How can a small helical protein cover a sheet of tyrosines and aliphatic side chains while also satisfying the hydroxyls, backbone groups and positive charges scattered around them? That is the problem posed by this site on an OB-fold domain-containing protein from Sphingobium phenoxybenzoativorans. All structures and binding outcomes here are computed, not measured.

The target sequence is: MITAATDASPEAAAFQQAANESRLLFGHCSACDKPHYYPRRICPFCSSAEVEWLQAGGRGHIYSYSVVRKATPPYVTAYITLTEGVTMLTNLLAPDFDRLQIGDEVELLFVKGDDDQQSAFFHPIA

The starting 67-residue minibinder is: SDELMKMIERFFKRNPFAKEMFNELFEENGDPEEAFMELLQIAAYEGFPLEEQKELFEIVKAMDEEN

Here is the predicted structure of the unmutated complex.
Amino acid sequence: MITAATDASPEAAAFQQAANESRLLFGHCSACDKPHYYPRRICPFCSSAEVEWLQAGGRGHIYSYSVVRKATPPYVTAYITLTEGVTMLTNLLAPDFDRLQIGDEVELLFVKGDDDQQSAFFHPIA
Amino acid sequence: SDELMKMIERFFKRNPFAKEMFNELFEENGDPEEAFMELLQIAAYEGFPLEEQKELFEIVKAMDEEN
Repeated sequence: MITAATDASPEAAAFQQAANESRLLFGHCSACDKPHYYPRRICPFCSSAEVEWLQAGGRGHIYSYSVVRKATPPYVTAYITLTEGVTMLTNLLAPDFDRLQIGDEVELLFVKGDDDQQSAFFHPIA
Repeated sequence: SDELMKMIERFFKRNPFAKEMFNELFEENGDPEEAFMELLQIAAYEGFPLEEQKELFEIVKAMDEEN
């Protein structure tokens, strides 16, 4: 299962704090006008420090997915493209893996773990 | 399979640092599919170019299909 990054950087802490408030952050560079995920202080495309972190609206579509059947329990990892234009690696919650299709609309859902921290998941809608 | 091994060899030839990371992860896991999945998560977190991330994802998908 895709897990949050484990480094203790200020970026990771801010990302997790926003997640605990049910807010999914992504980065936007004002120098090159490109969004990125995970949010950074330096743009991964043009190296500008002119980066702001924005809250995603929580809608997107499946770009690609894989069902990890060996896992116990099996889970779904996916790249989704947010309506904001960034493609991100995440986990899908789906009642029926066999009904998933590339292009399906998905919506953000936060799940609270045993450590009282929230993590972003996505699930198909309609 | 021969196609999967070619995909892996090509990826590591282009990404020698990723090969070192994979070897460390595989040593810890003992399972190459899990090691590739962890490598993918690191690549996504570190902001590797999306094309490199997609190539890793295709390797993971191919390994799961062969199992």

Each variant carries one or more replacements in the binder and is compared with the reference, the best design so far.

## M37I+E46Q

In binder helix 3, M37 only grazes target I2, V68, Y75 and T77, while E46 lies near the like charge of target D7. Is the M37I+E46Q variant predicted to bind more tightly than the starting design?

Yes, more tightly, and it becomes the reference. I37 rests against target V68, and Q46 brushes target R40. Binder K61 gains a hydrogen bond to target S64, and binder D64 a salt bridge with target R69. Firmer packing and relief of charge repulsion may both help.

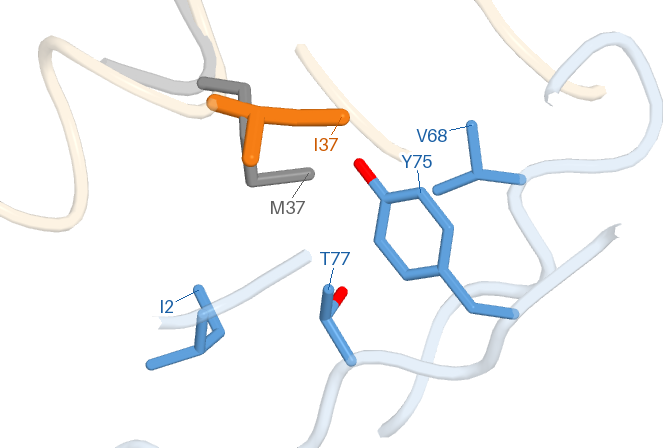
M37I is shown with the old side chain gray, the new one orange, and target I2, V68, Y75 and T77 blue. Dashes in these pictures mark polar contacts in a single prediction; the text follows the consensus of the predictions, so the two can differ.

## Q53Y+N67S

Binder Q53, in helix 4, hydrogen-bonds to target Y79, and the terminal N67 just reaches target K70. Would Q53Y+N67S be expected to bind less well than the reference?

Yes, far less well, with no reliable bound arrangement. A bulky ring may not fit where glutamine meets target Y79, though the two replacements cannot be judged separately.

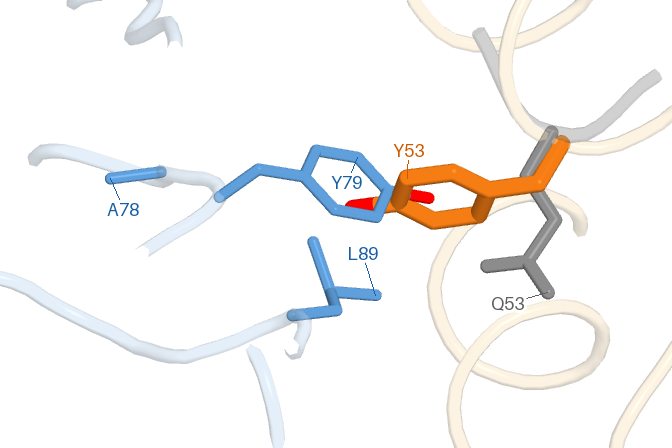
Q53Y is laid onto the reference pose beside target A78, Y79 and L89.

## I37Y+Y45F+K61R

Binder I37 touches target V68. Y45, also in helix 3, lies against target A5, D7 and Y38 and hydrogen-bonds to D7, while K61 in helix 4 meets target S64 and S66. Does I37Y+Y45F+K61R outperform the reference in predicted binding?

No, it underperforms badly, and no convincing complex emerges. Crowding at binder position 37, the missing hydroxyl at 45 or the broader charged group at 61 could each be responsible.

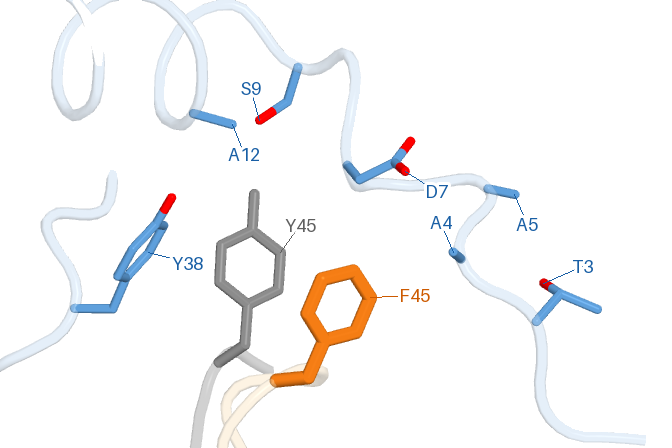
Y45F is shown with nearby target residues, including A5, D7, S9 and Y38.

## L40E

Binder L40, in helix 3, nestles against target Y79 and L89. What does L40E do to the modelled strength of the complex?

It weakens it greatly, leaving the binder without a dependable placement. The likely reason is the cost of taking a carboxylate out of water and pressing it onto a hydrophobic patch.

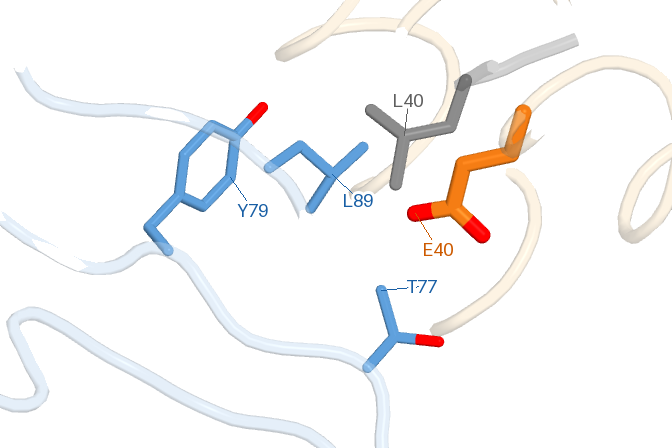
L40E is shown beside target T77, Y79 and L89.

## Y45K+L50M

Besides touching target A5, D7 and Y38, binder Y45 hydrogen-bonds through its own backbone to target R40. Binder L50, in helix 4, leans on target Y79. Is Y45K+L50M predicted to bind more tightly than the reference?

No, about as tightly, so the reference stays. K45 keeps the contacts with target Y38 and R40, and M50 still covers target Y79, although binder Q41 loses its hydrogen bonds to target T3. Lysine's long hydrocarbon stem may stand in for part of the ring.

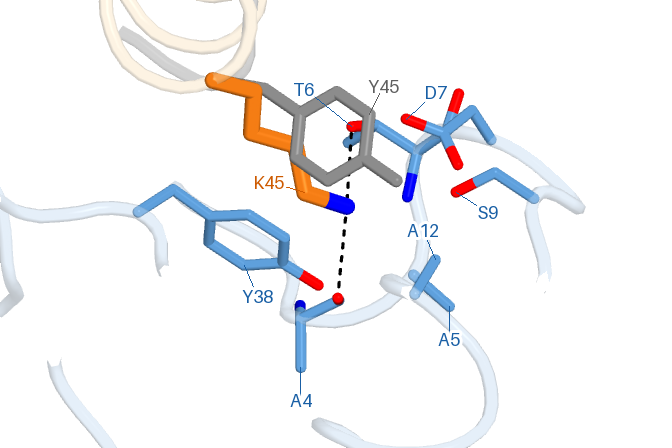
Y45K is shown with target residues including A5, D7, S9 and Y38.

## Y45D

Binder Y45 spans the space between target D7 and Y38. Would the Y45D variant be expected to bind less well than the reference?

Yes, less well. D45 hardly reaches target Y38, the backbone bond to target R40 passes to binder Q46, and binder Q41 loses contacts with the target's N-terminus. Aspartate is probably too short, and its charge may be unwelcome near target D7.

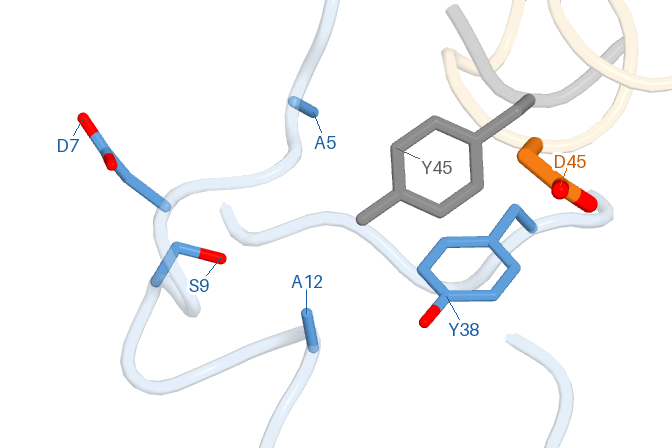
Y45D is shown among target A5, D7, S9, A12 and Y38.

## K61W

Binder K61 hydrogen-bonds to target S64 and lies along target S66. Does K61W outperform the reference in computed binding?

No, it underperforms by a wide margin, and its position on the target is uncertain. These small polar residues plausibly suit a flexible chain ending in an amine better than a large, rigid indole.

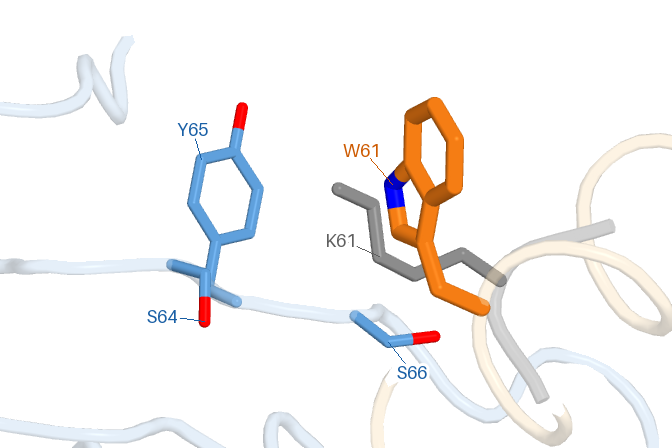
K61W is shown beside target S64, Y65 and S66.

## L40F

Binder L40 occupies the patch formed by target Y79 and L89. What does L40F do to the predicted strength of the complex?

It weakens it sharply, with no trustworthy docking. Phenylalanine is hydrophobic yet fares poorly, as glutamate does, which suggests that size and shape matter here as well as greasiness.

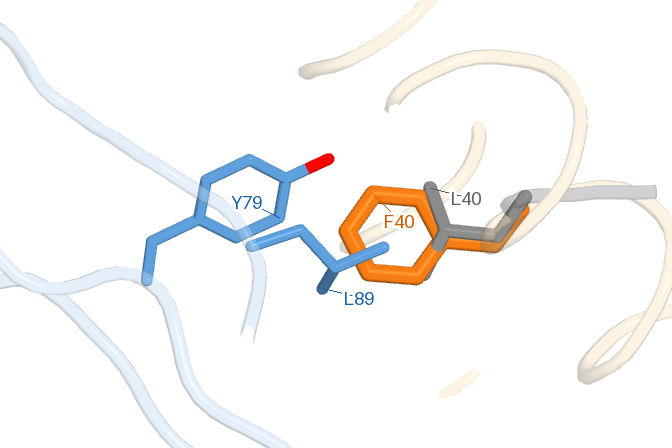
L40F is laid onto the reference pose next to target Y79 and L89.

## D31N+L40P+D64S

Binder D31, in a loop, and D64, in helix 4, form salt bridges with target K70 and R69 respectively, while binder L40 contacts target Y79 and L89. Is D31N+L40P+D64S predicted to bind more tightly than the reference?

No, far less tightly, and no clear binding mode remains. Proline probably disrupts helix 3, and two complementary charges disappear at the same time, so the blame cannot be apportioned.

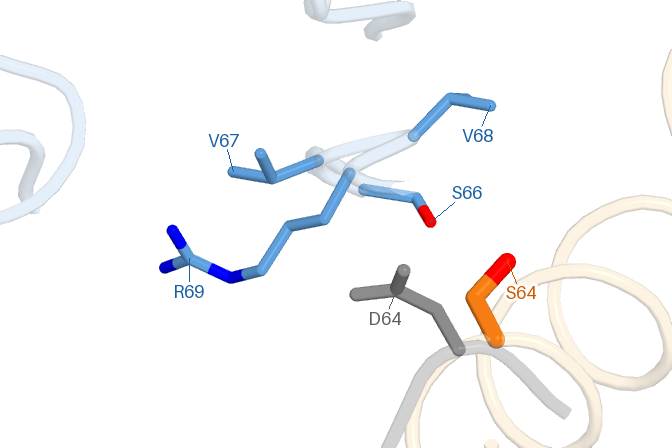
D64S is shown with target S66, V67, V68 and R69.

## Q41Y+Q46Y

In binder helix 3, Q41 hydrogen-bonds to target M1 and T3 and touches I2 between them, while Q46 skims target R40. Would Q41Y+Q46Y be expected to bind less well than the reference?

Yes, less well. Y41 meets target M1 and L89 and hydrogen-bonds to target N91, but Y46 makes only glancing contact, and binder Y45 loses target A5 and D7. The new contacts apparently do not repay the disturbance along the target's N-terminal stretch.

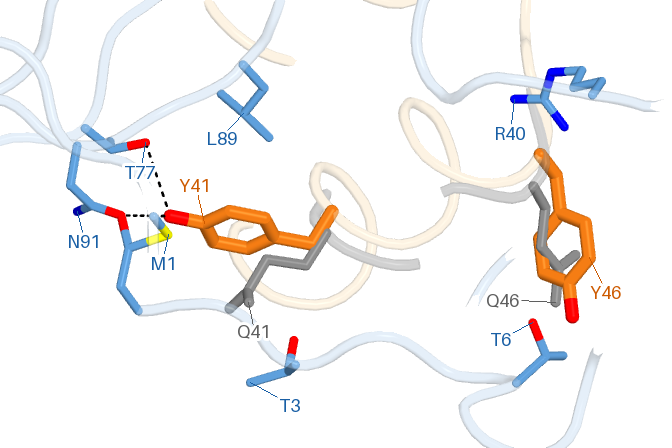
Q41Y+Q46Y is shown with target residues including M1, T3, R40, L89 and N91.

## Y45N

Binder Y45 presents its side chain to target A5, D7 and Y38, and its backbone to target R40. Does Y45N outperform the reference in modelled binding?

No, it underperforms. Of those contacts, N45 keeps only target Y38. Because asparagine is neutral, charge alone is unlikely to explain the aspartate result. A need for length fits both, and also fits the tolerance of lysine.

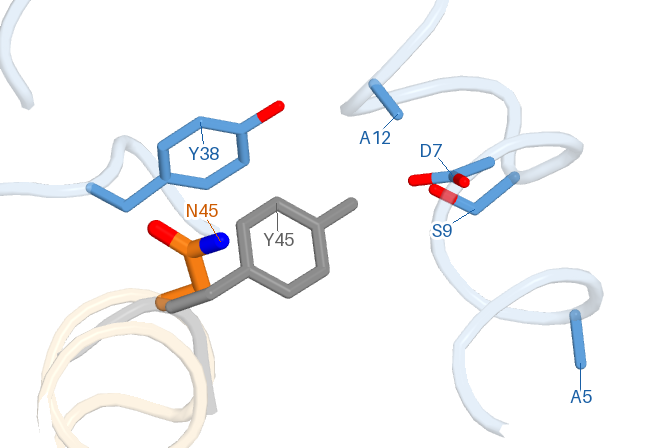
Y45N is shown among target A5, D7, S9, A12 and Y38.

## Q41L+L50N+F57H

Binder Q41 holds the target's N-terminus, and L50 touches target Y79. F57, in helix 4, spreads across target S64, Y65, S66, T77 and Y79. What does Q41L+L50N+F57H do to the computed strength of the complex?

It weakens it severely, and the binder finds no credible seat. Two hydrophobic side chains facing the sheet turn polar while a hydrogen-bonding one turns nonpolar, and any of these could contribute.

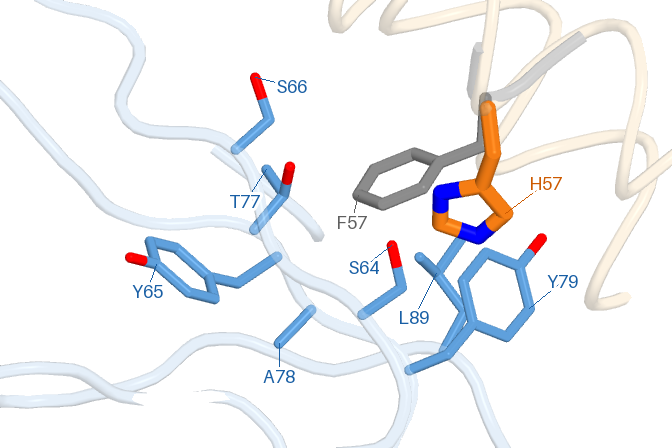
F57H is laid onto the reference pose near target residues including S64, Y65, S66, T77 and Y79.

## I37V+Q41H

Binder I37 sits against target V68, and Q41 engages target M1, I2 and T3. Is I37V+Q41H predicted to bind more tightly than the reference?

No, less tightly. V37 contacts target Y75 instead, and H41 target L89. Binder Y45 loses target D7, and binder L50 loses target Y79. The missing N-terminal hydrogen bonds may matter, as may valine's smaller bulk.

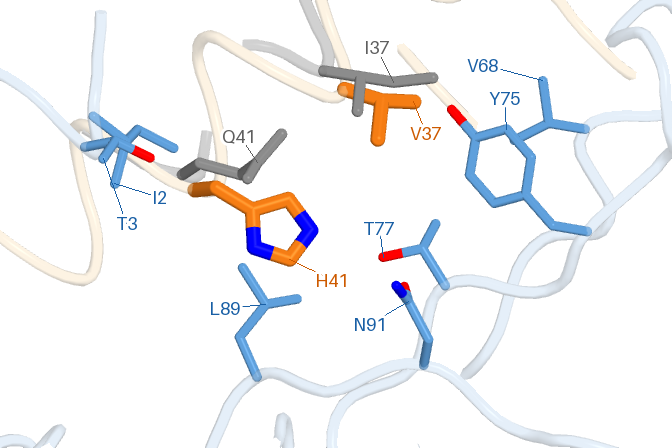
I37V+Q41H is shown with target residues including I2, T3, V68, Y75 and L89.

## A44Q

Binder A44, in helix 3, touches target L89 and has only a methyl group for a side chain. Would A44Q be expected to bind less well than the reference?

No, it is predicted to bind far better, and it becomes the reference. Q44 lies against target Y37 and L89 and hydrogen-bonds to the L89 backbone. Binder Y45 trades its hydrogen bond to target D7 for one to target S9, and binder L50 gains target T87. Glutamine seems to fill unused space while satisfying a polar group on the strand.

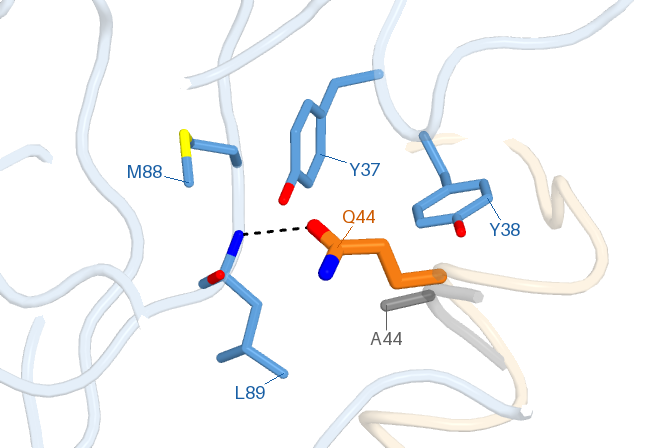
A44Q is shown with target Y37, Y38, M88 and L89.

## E9K+E51D+K54L

Binder E9, in helix 1, and E51, in helix 4, make no lasting contact with the target. K54, also in helix 4, touches and hydrogen-bonds to target Y63. Does E9K+E51D+K54L outperform the reference in predicted binding?

Yes, it outperforms, and all three replacements pass into the new reference. L54 gives up the hydrogen bond but contacts both target Y63 and Y79, while K9 and D51 remain unengaged. Leucine against two aromatic rings is a plausible explanation, though effects of the other two replacements cannot be excluded.

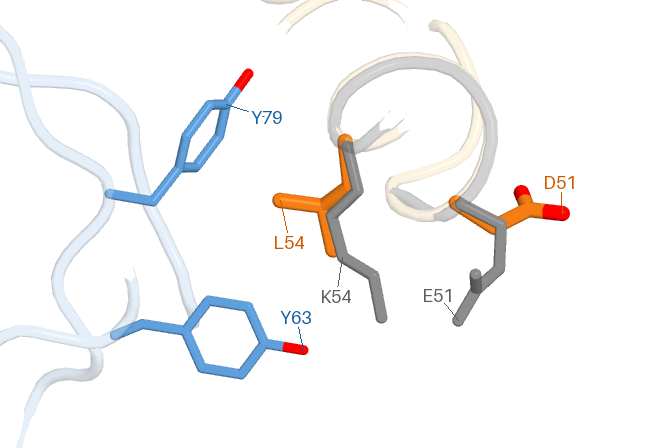
K54L and E51D are shown with target Y63 and Y79.

## E34K+L54I

Binder E34, in helix 3, hydrogen-bonds to target Y75, and L54 rests on target Y63 and Y79. What does E34K+L54I do to the modelled strength of the complex?

Nothing notable, so the reference is kept. I54 touches the same two tyrosines, K34 has no stable partner, and binder D31 loses its salt bridge with target K70. This suggests that the packing tolerates another branched shape and that these outlying polar contacts are not essential.

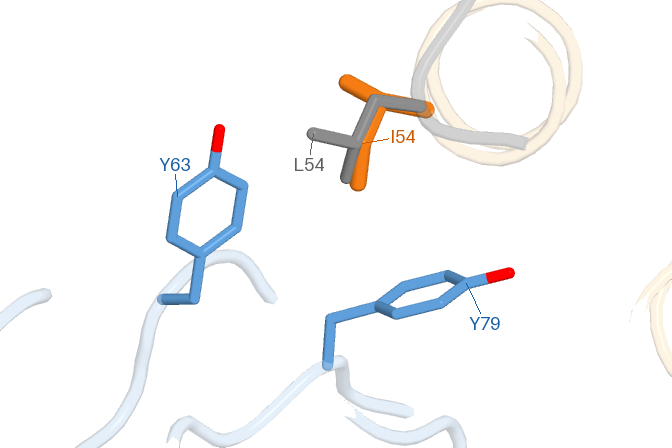
L54I is shown beside target Y63 and Y79.

## L40M+F57L

Binder L40 contacts target Y79 and L89, while F57 covers target S64, Y65, S66, T77 and Y79. Is L40M+F57L predicted to bind more tightly than the reference?

No, less tightly. M40 keeps both partners, but L57 no longer reaches target S66 or T77, and binder K61 loses its hydrogen bond to target S64. Reduced coverage of the sheet is a likely cause, although methionine's flexibility may also carry a cost.

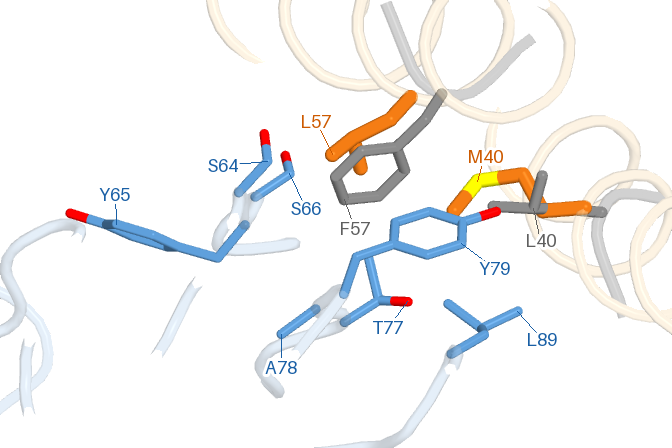
L40M+F57L is shown with target residues including S64, S66, T77, Y79 and L89.

## G47E+Q53M

Binder G47, in the loop between helices 3 and 4, lightly touches target R40. Binder Q53 lies against target Y79 and hydrogen-bonds to it. Would G47E+Q53M be expected to bind less well than the reference?

Yes, far less well, even though E47 forms a salt bridge with target R40. M53 still touches target Y79 but without the hydrogen bond, binder L40 loses that tyrosine, and binder Y45 loses its bond to target S9. Removing the glutamine amide may be costly, or the loop may need glycine's flexibility.

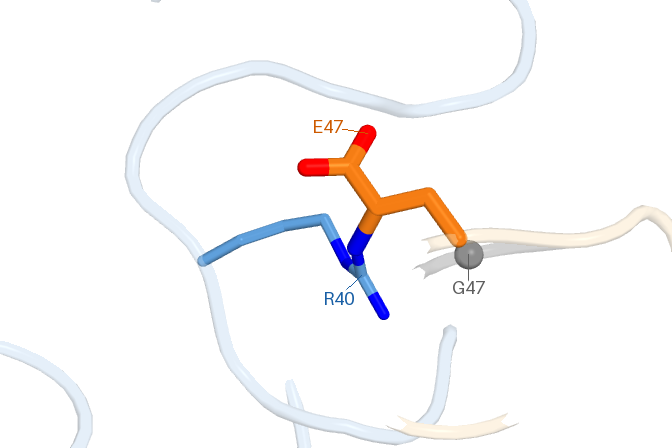
G47E is shown beside target R40.

## The resulting design

The best design overall carries E9K+M37I+A44Q+E46Q+E51D+K54L. It is predicted to bind far better than the starting design, and its interface is modelled with confidence.

Its sequence is: SDELMKMIKRFFKRNPFAKEMFNELFEENGDPEEAFIELLQIAQYQGFPLDEQLELFEIVKAMDEEN

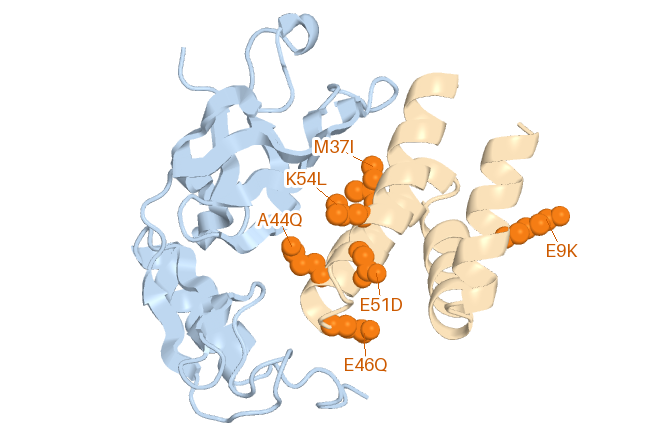
The whole final complex is shown with the target pale blue, the binder pale orange, and the side chains that differ from the start as orange spheres.

## What does this target want from a binder?

The predictions favor a closely fitted hydrophobic center on binder helices 3 and 4. It has leucine at 40 against target Y79 and L89, phenylalanine at 57 across the sheet, and isoleucine at 37 on target V68. Leucine or methionine at 50, and leucine or isoleucine at 54, appear to suit the target's tyrosines.

Around that center they favor polar side chains with reach. Glutamine at binder position 44, bonded to the backbone of target L89, has the clearest support. Position 45 prefers a long side chain such as tyrosine against target Y38, and lysine at 61 serves target S64. Glutamines at 41, 46 and 53 and glycine at 47 look worth keeping, though that evidence comes from combined replacements. Acidic residues at binder positions 31 and 64 complement target K70 and R69.

The predictions disfavor a carboxylate or an aromatic ring at binder position 40, short polar residues at 45, and tryptophan at 61. They also caution against judging a variant by one new salt bridge or hydrogen bond when established contacts are lost along with it.